Side-chain replacements in a minibinder for a Rieske domain-containing protein

The target is a Rieske domain-containing protein from Actinomycetes.

Target sequence: MSVLAEQGVTGVDDVTEERWVGVCRLVHLAYERGAAALVEGEQVALFRLVDDTVLAVQQRDPFSGAHVMARGIVGSRTVEGESVPTVASPMHKQVFDLRTGRCLDAVGKQPLGGLAPDLLVWPVRVVDGDVRVAVAPVAGTSTTGTSAAGVSTTEASTTGSTS

Starting binder sequence: MIEVKLVFKKDEKDLLDEYYYKLLYFYYGASGGMFAAIGDDYEIIVLLESEKLAEKFLKFLKQ

A model of the two together, with the target as the first chain:
Amino acid sequence: MSVLAEQGVTGVDDVTEERWVGVCRLVHLAYERGAAALVEGEQVALFRLVDDTVLAVQQRDPFSGAHVMARGIVGSRTVEGESVPTVASPMHKQVFDLRTGRCLDAVGKQPLGGLAPDLLVWPVRVVDGDVRVAVAPVAGTSTTGTSAAGVSTTEASTTGSTS
Amino acid sequence: MIEVKLVFKKDEKDLLDEYYYKLLYFYYGASGGMFAAIGDDYEIIVLLESEKLAEKFLKFLKQ
């Protein structure tokens, strides 16, 4: 919710259009087990973490092409001194940051031709036990380009590692 | 939302996986909102936006 009535992106305009879709109740999500939702024609994998954070990523695994990320294994990985929640694909075990969609470990493989190795991410919010997902994914966390400079790690300004 | 619950025995894990995979495939042809999750005791909980979509889903399961 913007403050002061920023007209350009004020909540007023949001009130006239639906930007969020209710997909389930929080209690429908088992801890650390993925579920799949269809949001505006896109398959989205939802994960409830032990702290009740709900994160949503692309269902399609870019390394296999299969819509299986909801069956991935939740874990964590230390990235730059911080514990990052992850999901590992059930197909080839690529590991992705659940908050940013960034591929953290490609396991020596390449994504299918032309695809970025990262997952698209959807904003999620939980309101009174209702899980709602934005109708569009976040404009990516460097979906295409890891500019050669390893900006994929970089961290320029509080880069993706700080989400 | 219309809730449909598919219940499997613990020794039917392969069947549950098969049905869960079919559900994801059904998503491709669905119009409207849909959600599916594997719950405790080997359940698949499916939420469908409308009665029309739910009827279409139940018909799909019987194929």

The structures and binding effects we discuss may be plausible, but all are computed, not measured.

Step 1. We begin with A30I/I38H, which comes out far behind the starting binder in the prediction. Originally, binder Ala30 grazes target Leu38, and binder Ile38 grazes target Arg33 and Arg71. The variant cannot be placed reliably, and such light contacts do not tell us why. The start remains our template, the best design so far.

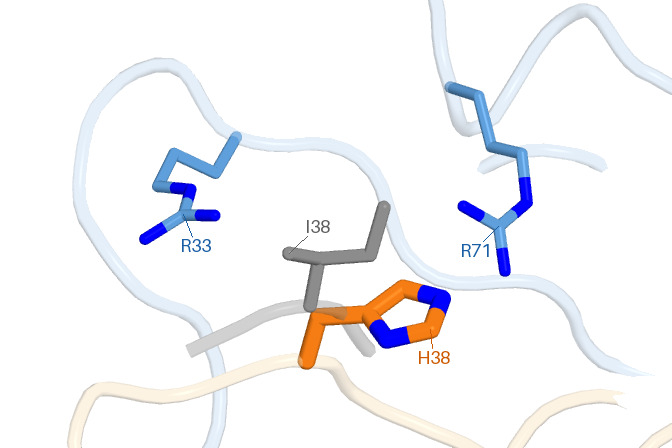
I38H near target Arg33 and Arg71, with the old side chain gray, the new one orange and target residues blue. Each close-up shows one of several predicted models, with close polar atoms joined by dashes; only those that persist from model to model count as bonds in the text.

Step 2. With Y21D/G33N, predicted affinity increases greatly. In the binder's first helix, Tyr21 has no steady partner, whereas Asp21 forms a salt bridge with target Arg71. In a binder loop, Gly33 only brushes target Leu38, while Asn33 meets target Val21 and hydrogen-bonds to the Glu40 backbone. Either new polar link could help, and both replacements enter the template.

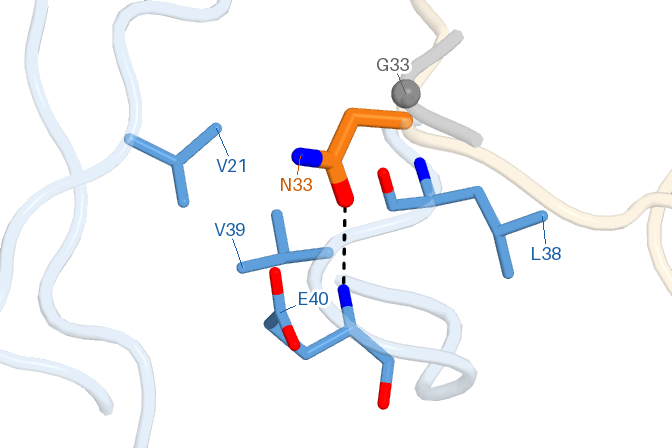
G33N with target Val21, Leu38, Val39 and Glu40.

Step 3. The predicted effect of Y27E/I38D is strongly negative. Binder Tyr27 lies against target Ala36, Ala37, Leu38 and Gln43 and hydrogen-bonds to the Ala36 backbone; binder Ile38 skims target Arg33. The variant has no dependable placement, perhaps because a carboxylate suits the tyrosine's largely nonpolar site poorly.

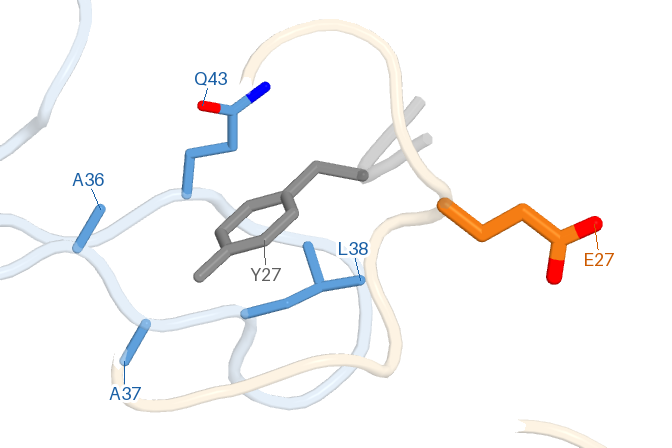
Y27E laid onto the earlier pose, beside target Ala36, Ala37, Leu38 and Gln43.

Step 4. M34F makes the design much less likely to bind, by the model. Like methionine, phenylalanine in the binder's second strand touches target Leu38 and pairs with its backbone. But binder Tyr27 loses its hold on target Ala36, suggesting that the rigid ring disturbs the neighboring fit.

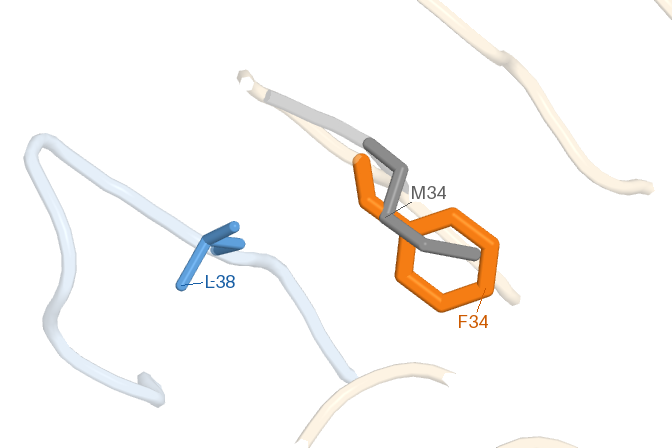
M34F at target Leu38, with the old binder laid onto the new pose.

Step 5. Y27I/L47H falls far behind in the prediction. Binder Ile27 still meets target Ala36 and Gln43, but loses Ala37, Leu38 and the hydrogen bond. In the binder's third strand, His47 keeps the leucine's contact with target Cys24 and bonds to the Val23 backbone, but loses His28. The new bond apparently cannot repay these losses.

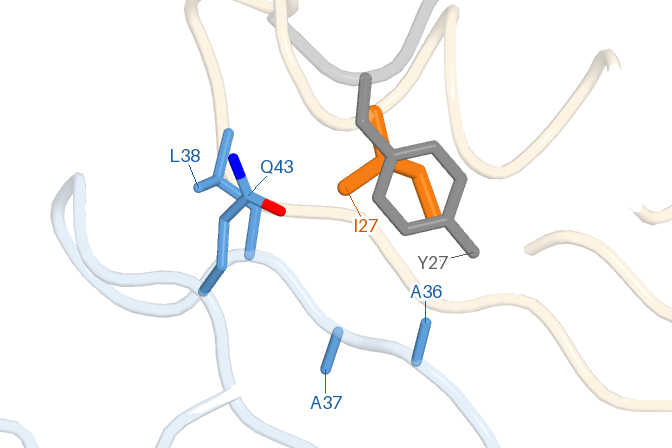
Y27I with target Ala36, Ala37, Leu38 and Gln43.

Step 6. For E3L/D40P, the predicted effect is positive. Binder Glu3 and Asp40 lightly touch target His28 and Arg33, respectively, and neither successor has a steady partner. The contacts leave the gain unexplained. Both replacements join the template.

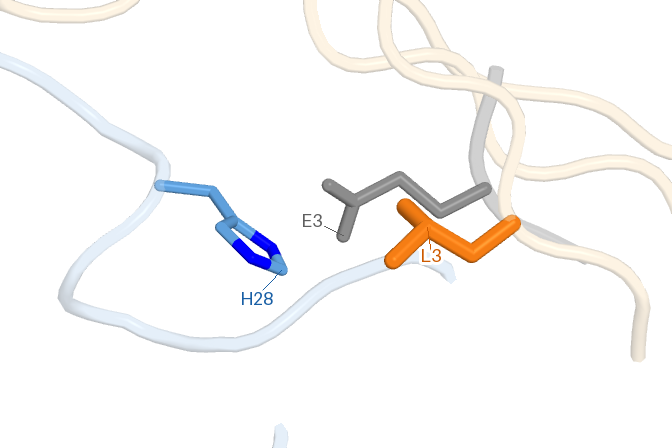
E3L near target His28.

Step 7. With Y27I/A30M, predicted affinity decreases sharply. Binder Ile27 touches target Ala36 and Leu38 but lacks the tyrosine's hydrogen bond, and binder Met30, like alanine, merely brushes that leucine. Binder Tyr28 also loses its bond to target His67. New backbone pairing with target Glu6 and Gly8 does not appear to compensate.

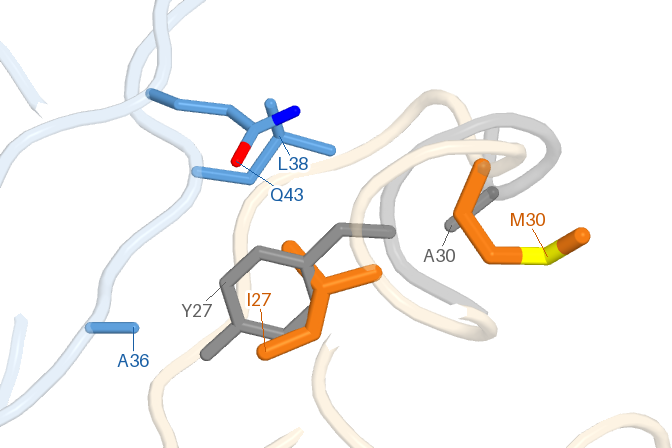
Y27I/A30M near target Ala36, Leu38 and Gln43, with the old binder laid onto the new pose.

Step 8. L23V comes out ahead in the prediction. Neither side chain at this helix position steadily contacts the target, but the binder shifts. Its first-strand Ile2, Leu3 and Val4 engage target Gln7, Glu6 and Ala5, while its Tyr27 loses the bond to target Ala36 and its Tyr28 leaves the side chain of target His67. The benefit is presumably indirect, and Val23 goes into the template.

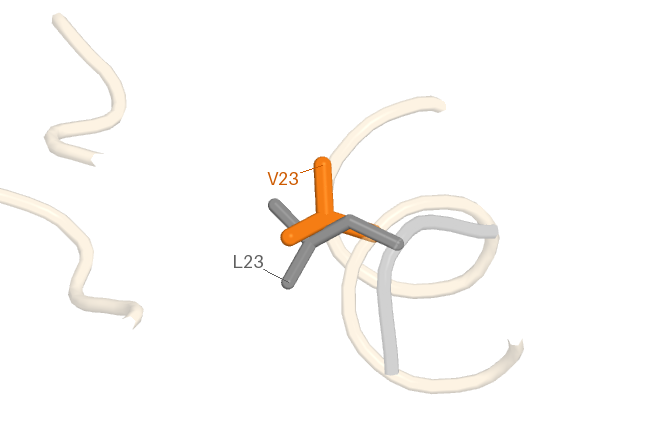
L23V, with the old binder laid onto the new pose and no target residue near enough to draw.

Step 9. F8I/I45G has a strongly negative predicted effect. In the template, binder Phe8 rests on target Met1, and binder Ile45 on target His28. The variant finds no convincing arrangement. Both replacements remove nonpolar surface, and glycine may also loosen the third strand.

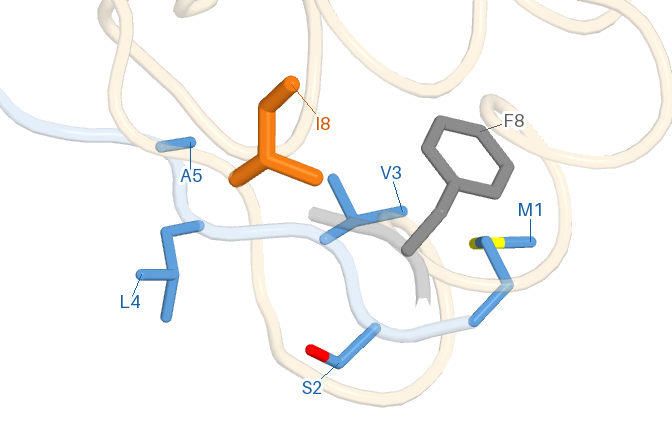
F8I laid onto the earlier pose, beside target Met1 through Ala5.

Step 10. L24F/N33S is far less likely to bind, by the model. Binder Phe24 meets target Ala36 and Arg71 more fully than leucine does, but the shorter Ser33 loses the asparagine's bonds to the backbone and side chain of target Glu40. Binder Tyr27 also trades its current hydrogen bonds, to the target's Ala37 backbone and Gln59, for bonding to Ala36. Added packing seems a poor substitute for these polar links.

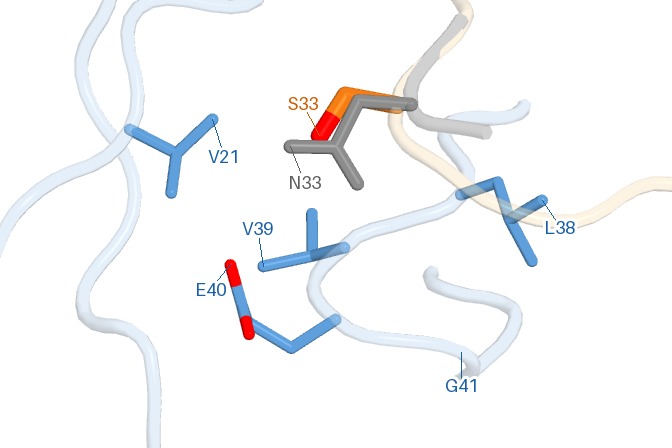
N33S with target Val21 and Leu38 through Gly41.

Step 11. E51D leaves predicted affinity about the same. Glu51, in the binder's second helix, only just reaches target Gln7, and the shorter aspartate has no steady contact. Binder Ile2 also loses that glutamine, at little apparent cost. The template keeps Glu51.

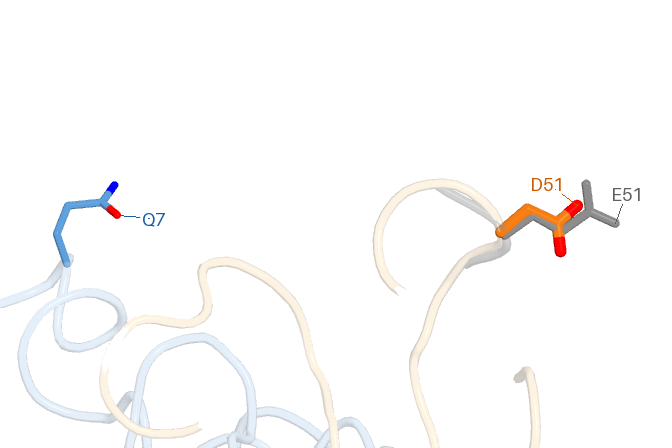
E51D near target Gln7.

Step 12. I45V comes out about level in the prediction. Both branched, nonpolar side chains sit against target His28, so the extra carbon seems dispensable. The template retains Ile45.

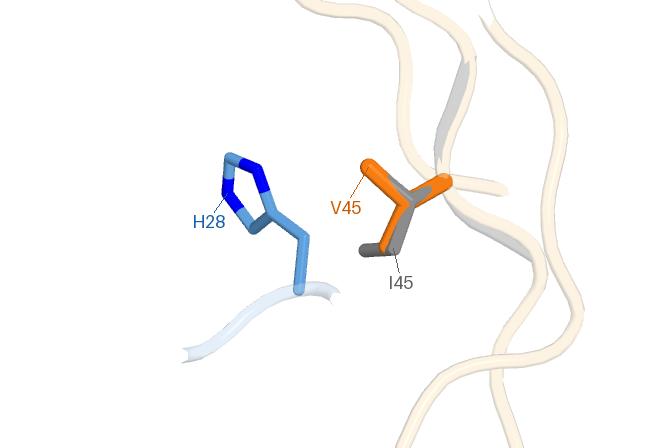
I45V beside target His28.

Step 13. With Y27Q/M34P, predicted affinity decreases steeply, and the model cannot settle on a placement. Glutamine lacks the ring that covers target Ala36 through Leu38. Proline lacks a backbone NH, which could break the pairing of binder Met34 with target Leu38. Either loss might be responsible.

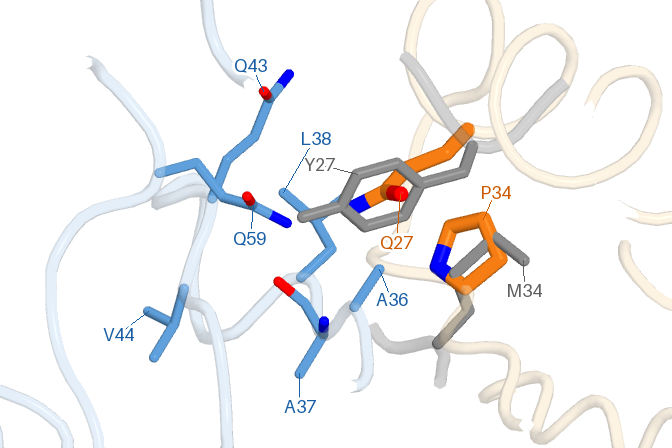
Y27Q/M34P laid onto the earlier pose, near target Ala36 through Leu38, Gln43 and Gln59.

Step 14. V7H/G32F ends up far behind in the prediction. Binder Val7 pairs with the backbone of target Ser2, and binder Gly32 skims target Leu38; the variant has no trustworthy placement. Valine favors strands and glycine permits tight turns, so either replacement may upset the binder's shape.

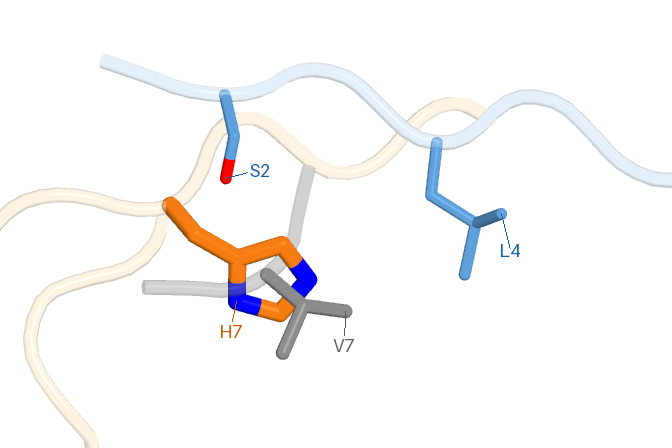
V7H with target Ser2 and Leu4.

Step 15. For Y27H/M34W, the predicted effect is strongly negative. Binder His27 makes no lasting contact. Binder Trp34 keeps its backbone pairing and takes over the tyrosine's patch on target Ala36, Ala37, Leu38 and Gln43, but not its hydrogen bonds. Covering that surface is apparently not enough.

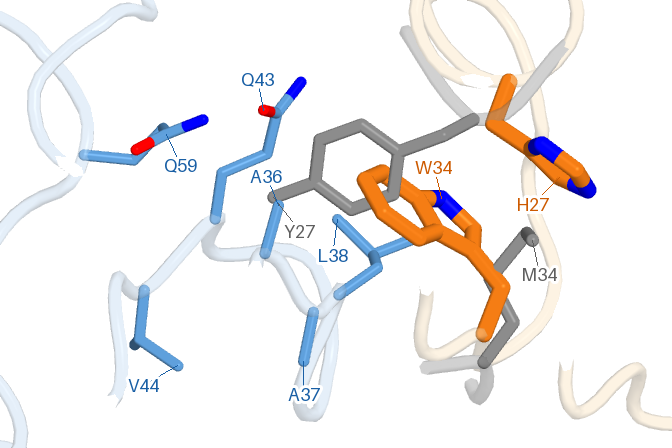
Y27H/M34W with target Ala36 through Leu38, Gln43, Val44 and Gln59.

Step 16. F35Y makes binding much less likely, by the model. Binder Phe35 nestles among target Val23, Cys24, His28, Leu29, Ala35 and Leu46. Add just a hydroxyl, and no reliable complex emerges. This mostly nonpolar pocket probably lacks room or a partner for it.

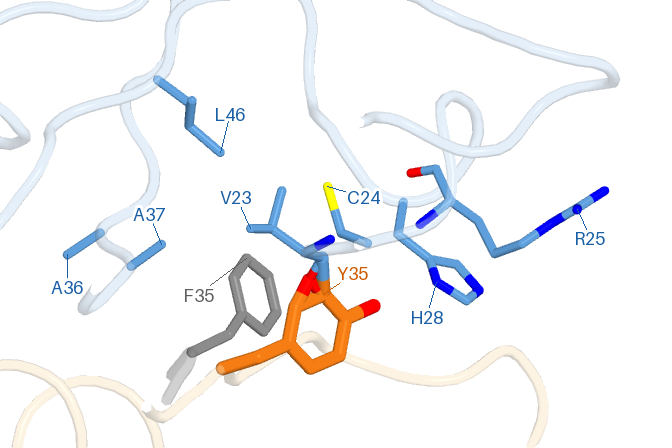
F35Y among target residues including Val23, Cys24, His28 and Leu46.

Step 17. With V7I/F35A, predicted affinity decreases. Binder Ile7 preserves the backbone bond to target Ser2, while binder Ala35 reaches only target Val23 and Ala37. The underfilled pocket is the likelier cause, though this pair costs less than tyrosine there does.

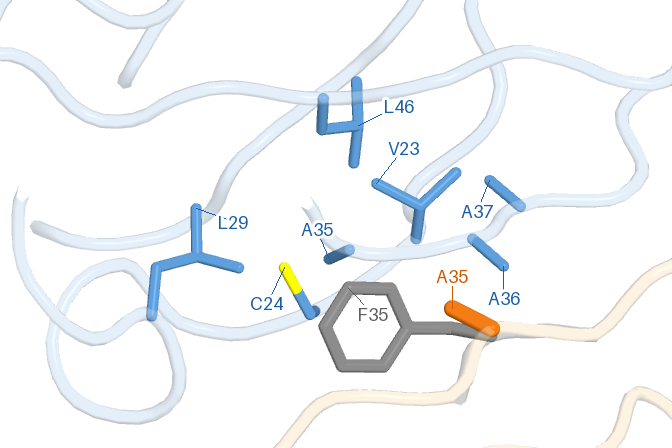
F35A among target residues including Val23, Leu29, Ala37 and Leu46.

The best design overall is the template from step 8, carrying E3L/Y21D/L23V/G33N/D40P, and it comes out far ahead of the start in the prediction.

Final binder sequence: MILVKLVFKKDEKDLLDEYYDKVLYFYYGASGNMFAAIGPDYEIIVLLESEKLAEKFLKFLKQ

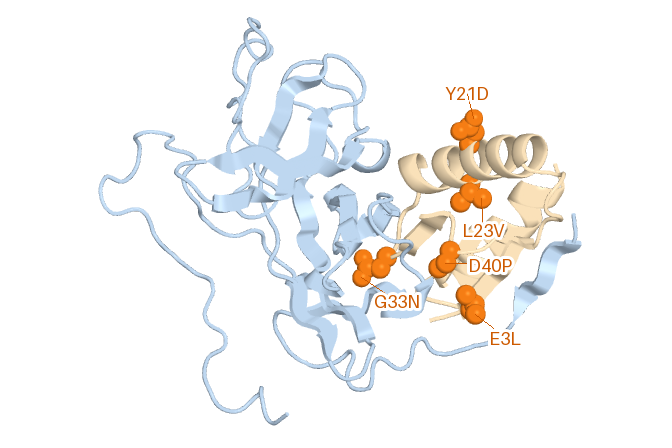
The final complex, with the target pale blue, the binder pale orange and side chains that differ from the start as orange spheres.

So what does this target want? The predictions favor backbone pairing along two binder strands: Leu3, Lys5 and Val7 with target Glu6, Leu4 and Ser2, and binder Met34 and Ala36 with target Leu38 and Ala36. They favor phenylalanine at binder position 35, filling the nonpolar pocket, and tyrosine at 27, combining a ring with hydrogen bonding. Every variant lacking Tyr27 falls far behind, although each carries a second replacement.

Around this core, the predictions favor binder Asp21 and Asn33 together, facing target Arg71 and Glu40. Binder position 45 accepts isoleucine or valine, and position 23 does better with valine than with leucine. They argue against tyrosine at binder position 35 and phenylalanine at 34 and, less certainly, against shrinking positions 33 or 35, or putting proline at 34 or glycine at 45.